# Antibody Fv mutants against an SCP2 domain-containing protein

The target was an SCP2 domain-containing protein from Oceanospirillaceae.

Target sequence: MKKALNNPVGRTLLRGLLKLNAKRYQLKNKNDNEVSEMADLNAIFTEMKSRFNADAAAGTDAVFQYEISDGGEWYVSVQDGGCEVAEGNSGDATVTLRMDSATLEEVMSGETDGMQAFMTGRIQADGDIMLATKLAALFPVA

Starting Fv, numbered sequentially along each chain: VH: QVQLVQSGAEVKKPGASVKVSCKAFGYTFTDSMMHWVRQAPGQGLEWVGWIFNPNGLTRYAQKFQGRVTMTRDTSISTAYMELSRLRSDDTAVYYCARSPLKSQYYLDSWGQGTMVTVSS VL: DIQMTQSPSSVSASVGDRVTIACQASQYINNNLNWYQQRPGKAPQLLIYKASSLQSGVPSRFSGSGSGTDFTLTINSLQPEDFATYYCQQSYNNILTFGGGTKLEIK

Backbone model:
């Protein structure tokens, strides 16, 4: 499928991840595949930060904790019209989102709608669910 | 203050459908999810599903998938549950219960229950 | 799917007793565990949410503890109105699962 050609945000994210990983992947471990097919979470959360829509963040102070079942913990702090992204557990999350790395990558690329992933159980949410529904405006795909 | 008022008892034959209503009072209806939980006579609680009141998205327990439809009318603060192709083991009290959107899935207010009896 | 195992299924106790009810999840659910009381012929009522937080209006003789997979509801100094059925419920995976219930009967 030519999804990368028709989704500029997904194409950028996938292109960056694929170029960096494919270069290492092909040169080092083509036949081993221990350099996993897992998404590069650092690249994904860096891209998420670059998408931050400050206009949509007016009046929002929140900490979104991500628990990626096959990757790790990352959090996104939206405060004072700004956005910070960090690896680890924030300890004070307003809402916690749980998913696997494939789901995170699909949502970030626009291949899967985040609300649909929540509805079908691919994303679990704990805490302020209404705040979680605002993520698409804070971090738009396109 | 919060009050959930359900429609009255229903007697149905196998194969029919039933639609139970739940009208909410004392809070902003769209700041909540509505859950449906049933209890067969002498048995425990069984979750049927939820509806996200702001936009009408639903999630159903696997057991009921394909037989249950949950809707809401935000203009009258009312949630509905319709269960089709009824069988005798659907005989139960059906409760609506709300959870607030700022807090995870705990059911802080319950309706009085609606008895649905399915008998030949 | 997450299963909730509640024990015991019934318990007989006297006014003034301490009663402990256990609830076990089949997998990790953090603190996403709630407790409900159901008196005969009535709708359930929330007692405890998030494993240990007491719902407004619930007497302090009720307490909850645990995290992960093992949870406990404790009733200190049992009162006549506490004879009821108690349910635990998890919500970790966007759906709700109730335990089988524990019927607390007067001895």
């Amino acid at each position: 499928m030519k999804k990368a050609l028709n989704n500029p945000v997904g194409r950028t994210l996938l292109r960056g991840l694929l170029k960096l990983n494919a270069k290492r992947y092909q040169l080092k471990n083509k036949n081993d595949n221990e350099v996993s097919e897992m998404a590069d979470l650092n690249a994904i959360f860096t891209e998420m930060k670059s998408r931050f829509n400050a206009d949509a963040a007016a009046g929002t102070d929140a900490v979104f904790q991500y628990e990626i079942s096959d990757g790790g913990e990352w959090y996104v702090s939206v405060q004072d019209g700004g956005c910070e992204v960090a690896e680890g557990n924030s300890g004070d999350a307003t809402v916690t989102l749980r998913m696997d790395s494939a789901t995170l990558e699909e949502v970030m690329s626009g291949e899967t709608d985040g609300m649909q992933a929540f509805m079908t159980g691919r994303i679990q949410a704990d805490g302020d669910i209404m705040l979680a529904t605002k993520l698409a405006a804070l971090f738009p795909v396109a | 203050q919060v009050q959930l008022v359900q429609s009255g008892a229903e007697v149905k034959k196998p194969g029919a459908s039933v639609k139970v209503s739940c009208k909410a009072f004392g809070y902003t209806f769209t700041d909540s999810m509505m859950h449906w939980v049933r209890q067969a006579p002498g048995q425990g609680l069984e979750w049927v599903g939820w509806i996200f009141n702001p936009n009408g998205l639903t999630r159903y327990a696997q057991k009921f998938q394909g037989r249950v439809t949950m809707t809401r009318d935000t203009s009258i603060s009312t949630a509905y549950m319709e269960l089709s192709r009824l069988r005798s083991d659907d005989t139960a009290v059906y409760y609506c219960a709300r959870s607030p959107l700022k807090s995870q899935y705990y059911l802080d207010s319950w309706g009085q229950g609606t008895m649905v009896t399915v008998s030949s | 799917d997450i299963q909730m195992t509640q024990s015991p299924s019934s318990v007989s106790a006297s006014v003034g007793d301490r009663v402990t009810i256990a609830c076990q999840a089949s997998q990790y659910i953090n603190n996403n565990l709630n407790w409900y009381q159901q008196r005969p012929g009535k709708a359930p009522q929330l007692l405890i949410y998030k494993a240990s937080s007491l719902q407004s209006g619930v007497p302090s003789r009720f307490s909850g503890s645990g995290s992960g997979t093992d949870f406990t509801l404790t009733i200190n100094s049992l009162q006549p109105e506490d004879f009821a059925t108690y349910y635990c419920q998890q919500s970790y995976n966007n759906i709700l699962t109730f335990g089988g219930g524990t019927k607390l009967e007067i001895k």

All structures and binding outcomes described here were computed, not measured.

## Heavy M33W and light N94Y

Heavy M33W with light N94Y was predicted to impair binding severely. Heavy Met33 had only grazed target Ile129, whereas light Asn94 had hydrogen-bonded to the target backbone at Ile123 and Ala125. The mutant could not be placed reliably, leaving the cause unresolved.

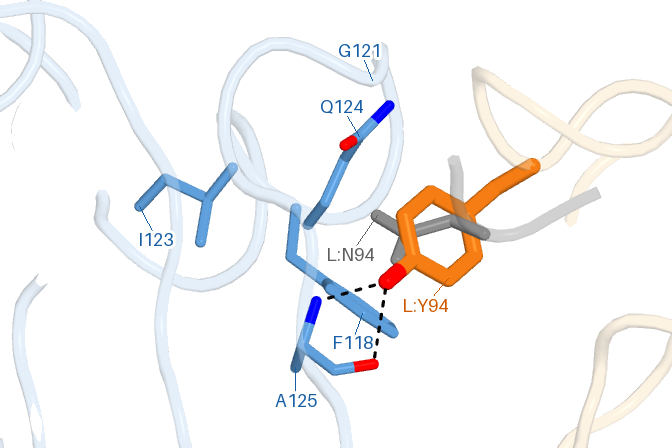
Light N94Y, with the old side chain gray, the new one orange, and target residues including Phe118, Gln124 and Ala125 blue. The close-ups each come from a single predicted structure, whose polar contacts are dashed; the description keeps to bonds found in a majority of the models.

## Heavy Y105W

Heavy Y105W improved the modelled interface and became the current lead. The tyrosine had rested against target Ile129; tryptophan contacted target Phe118 and Asp126 and hydrogen-bonded to the Ala125 backbone. The indole probably suited this site by combining a broader nonpolar face with a hydrogen-bond donor.

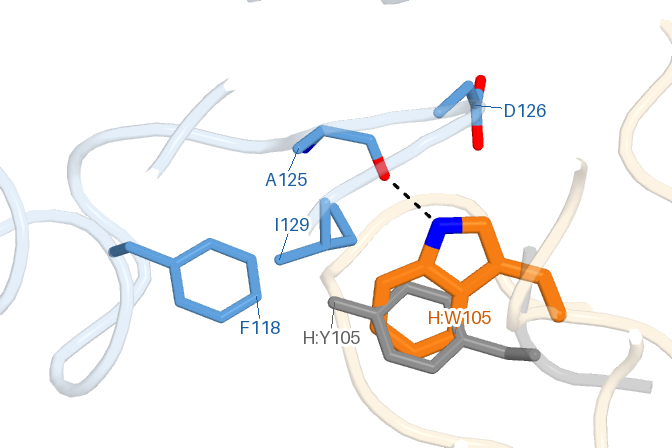
Heavy Y105W beside target Phe118, Ala125, Asp126 and Ile129.

## Heavy L57M and light N32Y

Heavy L57M with light N32Y outperformed the current lead in silico, and both were carried forward. Heavy Leu57 had contacted target Met119, while the flexible methionine also reached Met115 and Phe118 on that hydrophobic helix. Light Tyr32 kept the hydrogen bond to target Asp126 and added packing against it. Either mutation could explain the gain.

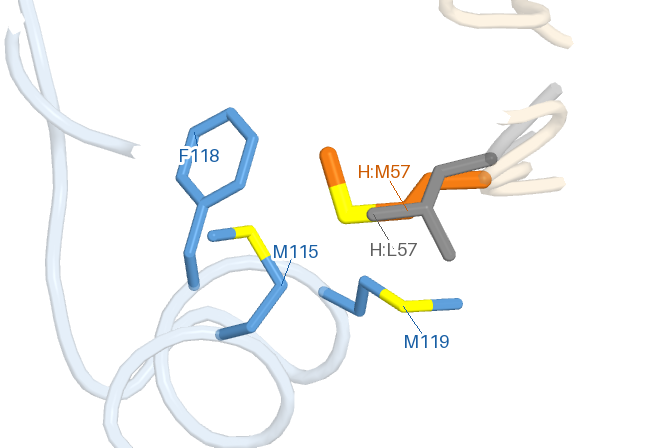
Heavy L57M beside target Met115, Phe118 and Met119.

## Heavy K102N and light Y32N

Predicted binding was reduced by heavy K102N with the reversion light Y32N. Heavy Lys102 had lain against target Asp128, which the shorter, uncharged asparagine scarcely reached. Light Asn32 still hydrogen-bonded to target Asp126 but lacked the ring's packing. Looser contact with either aspartate may have been responsible.

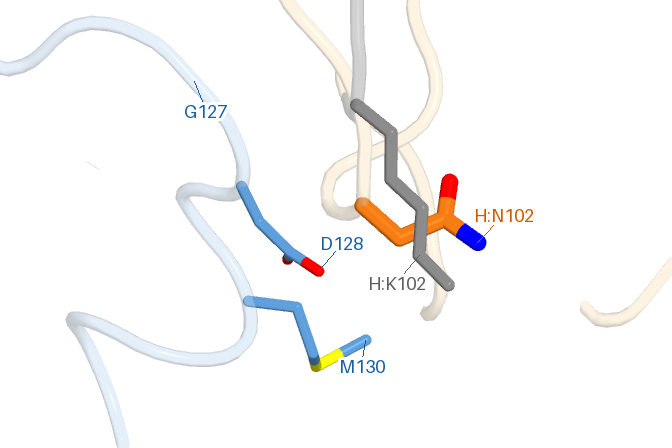
Heavy K102N with target Gly127, Asp128 and Met130.

## Heavy M33L and W50M

The heavy M33L/W50M mutant underperformed in silico. Heavy Leu33 lost a marginal contact with target Ile129, and heavy Met50 met target Phe118 as tryptophan had. Methionine may have been a poor substitute for aromatic packing, although its effect was not isolated.

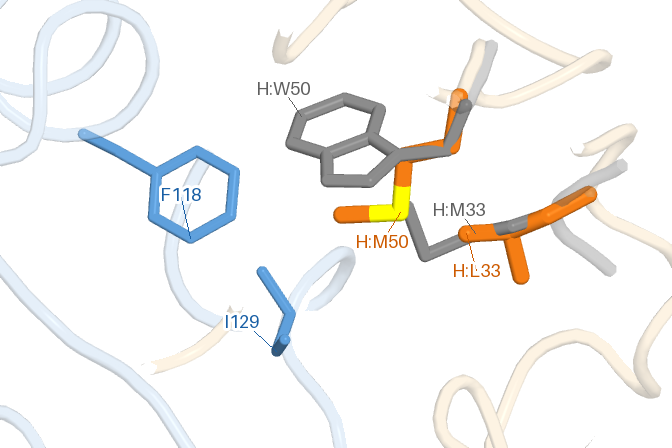
Heavy W50M and M33L with target Phe118 and Ile129.

## Heavy P54Y

Heavy P54Y was predicted to be neutral and was not retained. Proline and tyrosine both contacted target Met130, suggesting that the larger ring added little.

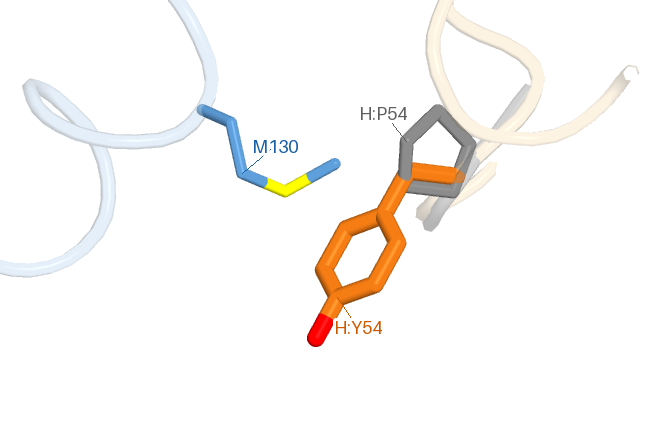
Heavy P54Y beside target Met130.

## Heavy M33W and W50M

With heavy M33W and W50M, the modelled interface deteriorated sharply. Heavy Trp33 reached target Met115, Phe118 and Met119, but heavy Met50 no longer engaged Phe118. Heavy Phe52 and Trp105 also lost target Ile129, and heavy Pro54 lost target Met130. The new helix contacts apparently could not offset these losses.

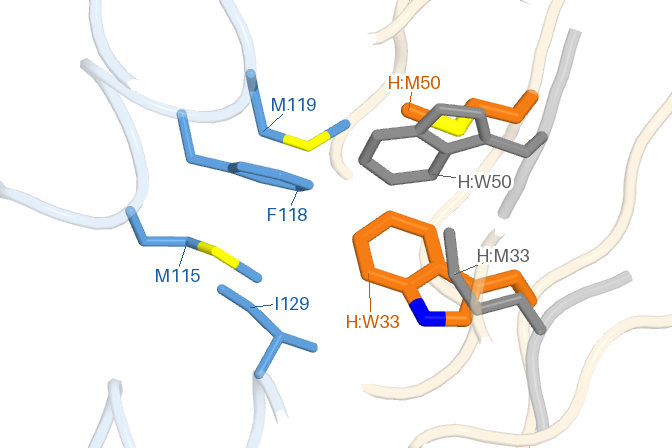
Heavy M33W and W50M with target Met115, Phe118, Met119 and Ile129.

## Heavy R59K and Q104D

Together, heavy R59K and Q104D were predicted to be strongly deleterious. Heavy Arg59 had only skimmed the target, while heavy Gln104 had hydrogen-bonded to the target Ala125 backbone and contacted Asp126 and Ile129. Repulsion between the new aspartate and target Asp126 was plausible, but no dependable model was available to support it.

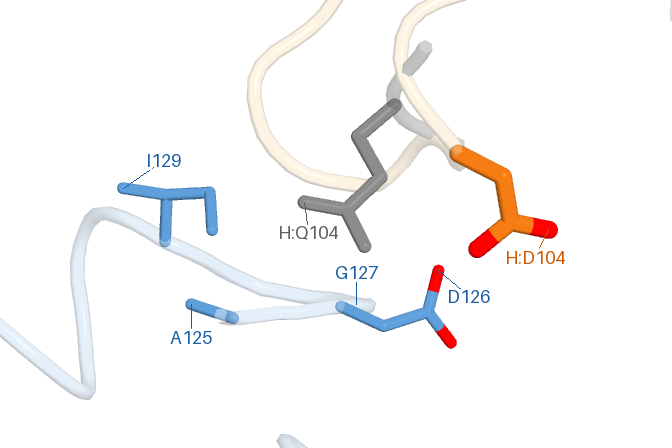
Heavy Q104D with target Ala125, Asp126, Gly127 and Ile129.

## Heavy Q104K and light Y32N

Heavy Q104K with light Y32N greatly reduced predicted binding. Heavy Lys104 formed a salt bridge with target Asp126 but gave up glutamine's contacts with the Ala125 backbone and Ile129. Light Asn32 hardly reached target Asp126. Charge complementarity seemed insufficient to compensate.

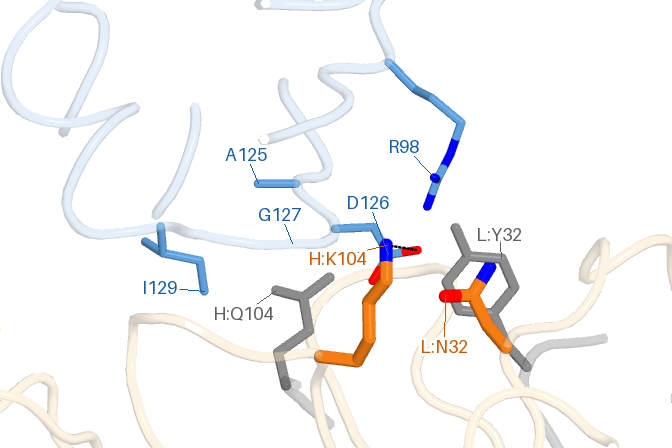
Heavy Q104K and light Y32N with target Arg98, Ala125, Asp126 and Ile129.

## Heavy F52P and L101M

The heavy F52P/L101M mutant underperformed by a wide margin in silico. Heavy Phe52 had contacted target Ile129 and Thr133, and heavy Leu101 had contacted target Met130. Proline removed an aromatic ring and may have distorted CDR-H2, but the mutant's placement was too uncertain to tell.

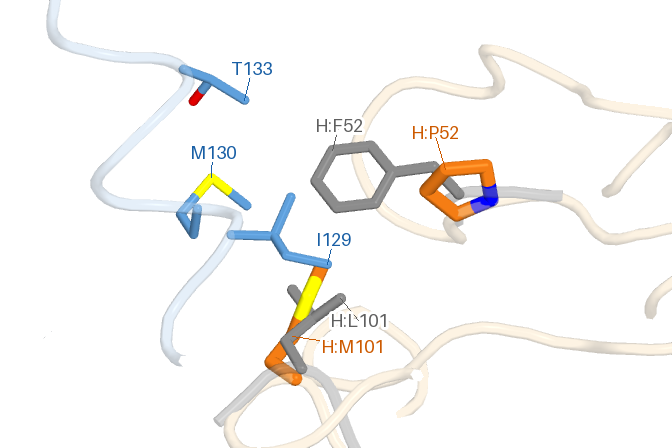
Heavy L101M and F52P, superimposed on the earlier design's pose, with target Ile129, Met130 and Thr133.

## Heavy L101H and light Y92D

Heavy L101H with light Y92D was predicted to impair binding. The more polar heavy His101 lost leucine's packing against target Met130. Light Asp92 kept the backbone hydrogen bond to target Arg98 and exchanged ring packing for a salt bridge. Lost nonpolar contact may have outweighed the new charge pair.

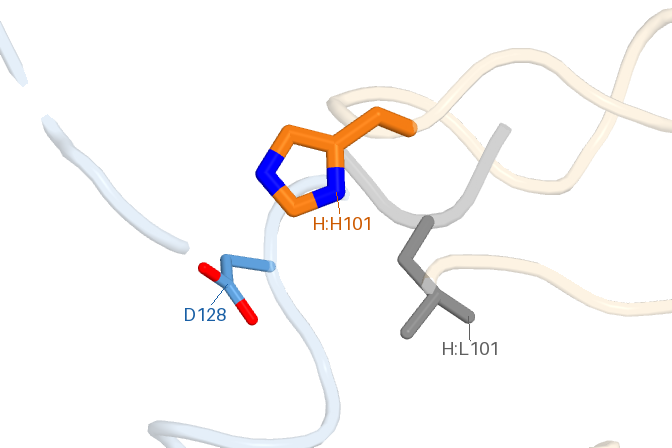
Heavy L101H near target Asp128, with the old binder superimposed on the new pose.

## Light Y92K and N94H

The modelled interface deteriorated markedly with light Y92K and N94H. Light Lys92 lost both the packing and the hydrogen bond with target Arg98, possibly through charge repulsion. Light His94 preserved contacts with target Gln124 and Ala125 and added Phe118. Lysine therefore seemed the likelier cause, though neither mutation was tested alone.

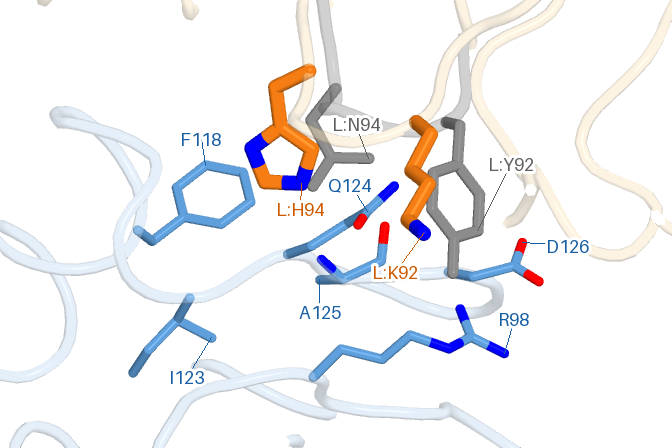
Light N94H and Y92K with target Arg98, Phe118, Gln124 and Ala125.

## Heavy Q104S and light S53N

Predicted binding was improved by heavy Q104S with light S53N, and this mutant became the current lead. Heavy Ser104 hydrogen-bonded to the target backbone at Gly127 instead of Ala125 and stayed against Ile129. Heavy Trp50 and Phe52 gained helix contacts, while some packing elsewhere was lost. Light residue 53 made no persistent target contact in either form, so the compact serine was the more plausible, though unproven, contributor.

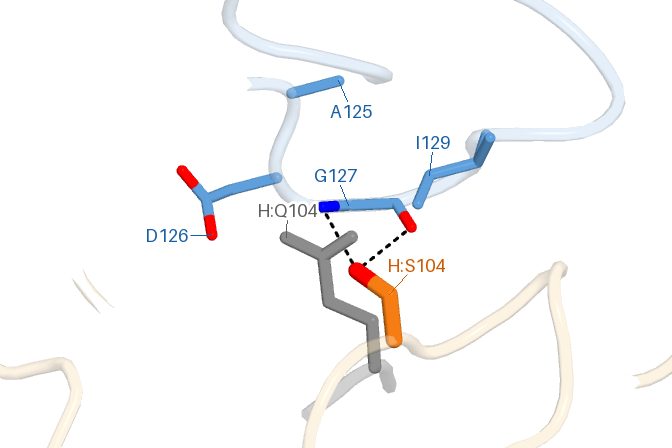
Heavy Q104S with target Ala125, Asp126, Gly127 and Ile129.

## Heavy K102G and light N94S

Heavy K102G with light N94S was predicted to be highly deleterious. Glycine removed the side chain that had met target Asp128, and serine shortened the one that had engaged target Gln124 and Ala125. No reliable complex emerged to show which mattered.

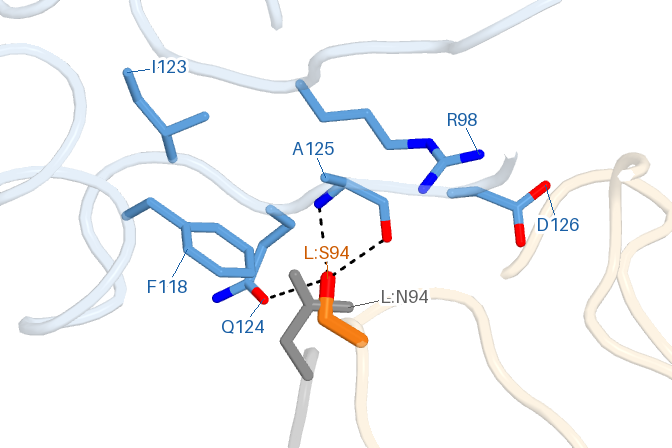
Light N94S with target Phe118, Ile123, Gln124 and Ala125.

## Heavy W105F

Heavy W105F alone sharply reduced predicted binding. Phenylalanine kept contact with target Ile129 but lost Phe118, Asp126 and the Ala125 backbone hydrogen bond. Neighbouring heavy Ser104 also lost its bond to target Gly127. As with tyrosine, a single ring apparently could not match the indole's reach and donor geometry.

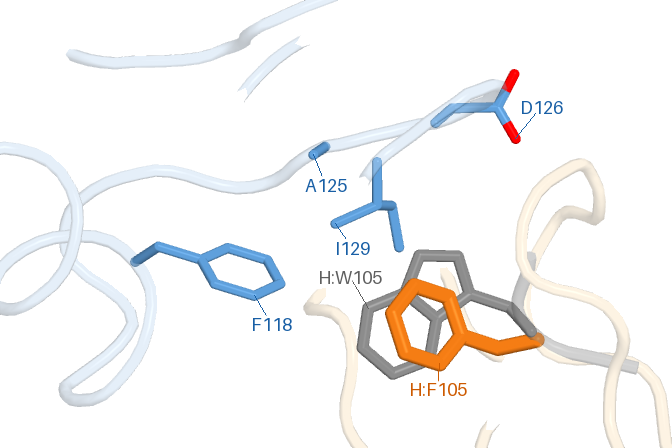
Heavy W105F beside target Phe118, Ala125, Asp126 and Ile129.

## Heavy L57M, Q104S and Y105W with light N32Y and S53N

The best design carried these five mutations and far outperformed the starting Fv in silico, with a confidently modelled interface.

Final sequence: VH: QVQLVQSGAEVKKPGASVKVSCKAFGYTFTDSMMHWVRQAPGQGLEWVGWIFNPNGMTRYAQKFQGRVTMTRDTSISTAYMELSRLRSDDTAVYYCARSPLKSSWYLDSWGQGTMVTVSS VL: DIQMTQSPSSVSASVGDRVTIACQASQYINNYLNWYQQRPGKAPQLLIYKASNLQSGVPSRFSGSGSGTDFTLTINSLQPEDFATYYCQQSYNNILTFGGGTKLEIK

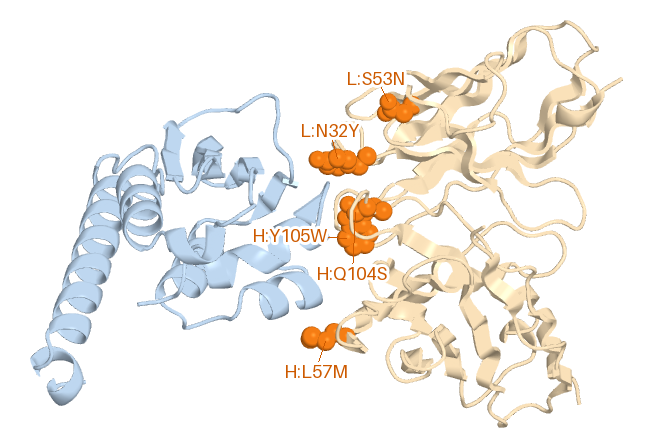
The final complex, with the target pale blue, the binder pale orange and the mutated side chains as orange spheres.

The predictions favored hydrophobic CDR-H2 side chains (heavy Trp50, Phe52 and Met57) against target Met115, Phe118 and Met119. Along target residues 125–130, they favored tryptophan at heavy 105 most clearly, accompanied by nonpolar heavy Leu101, long, basic Lys102 and small, polar Ser104. Aromatic light Tyr32 and Tyr92 covered target Asp126 and Arg98, respectively, while the amide of light Asn94 engaged the target backbone.

They disfavored smaller rings at heavy 105. Paired mutations also argued, less directly, against tryptophan at heavy 33, losing the rings at heavy 50 or 52, shortening heavy 102, and placing charges at heavy 104 or light 92. Overall, the predictions favored preserving packing and backbone hydrogen bonds over trading them for salt bridges.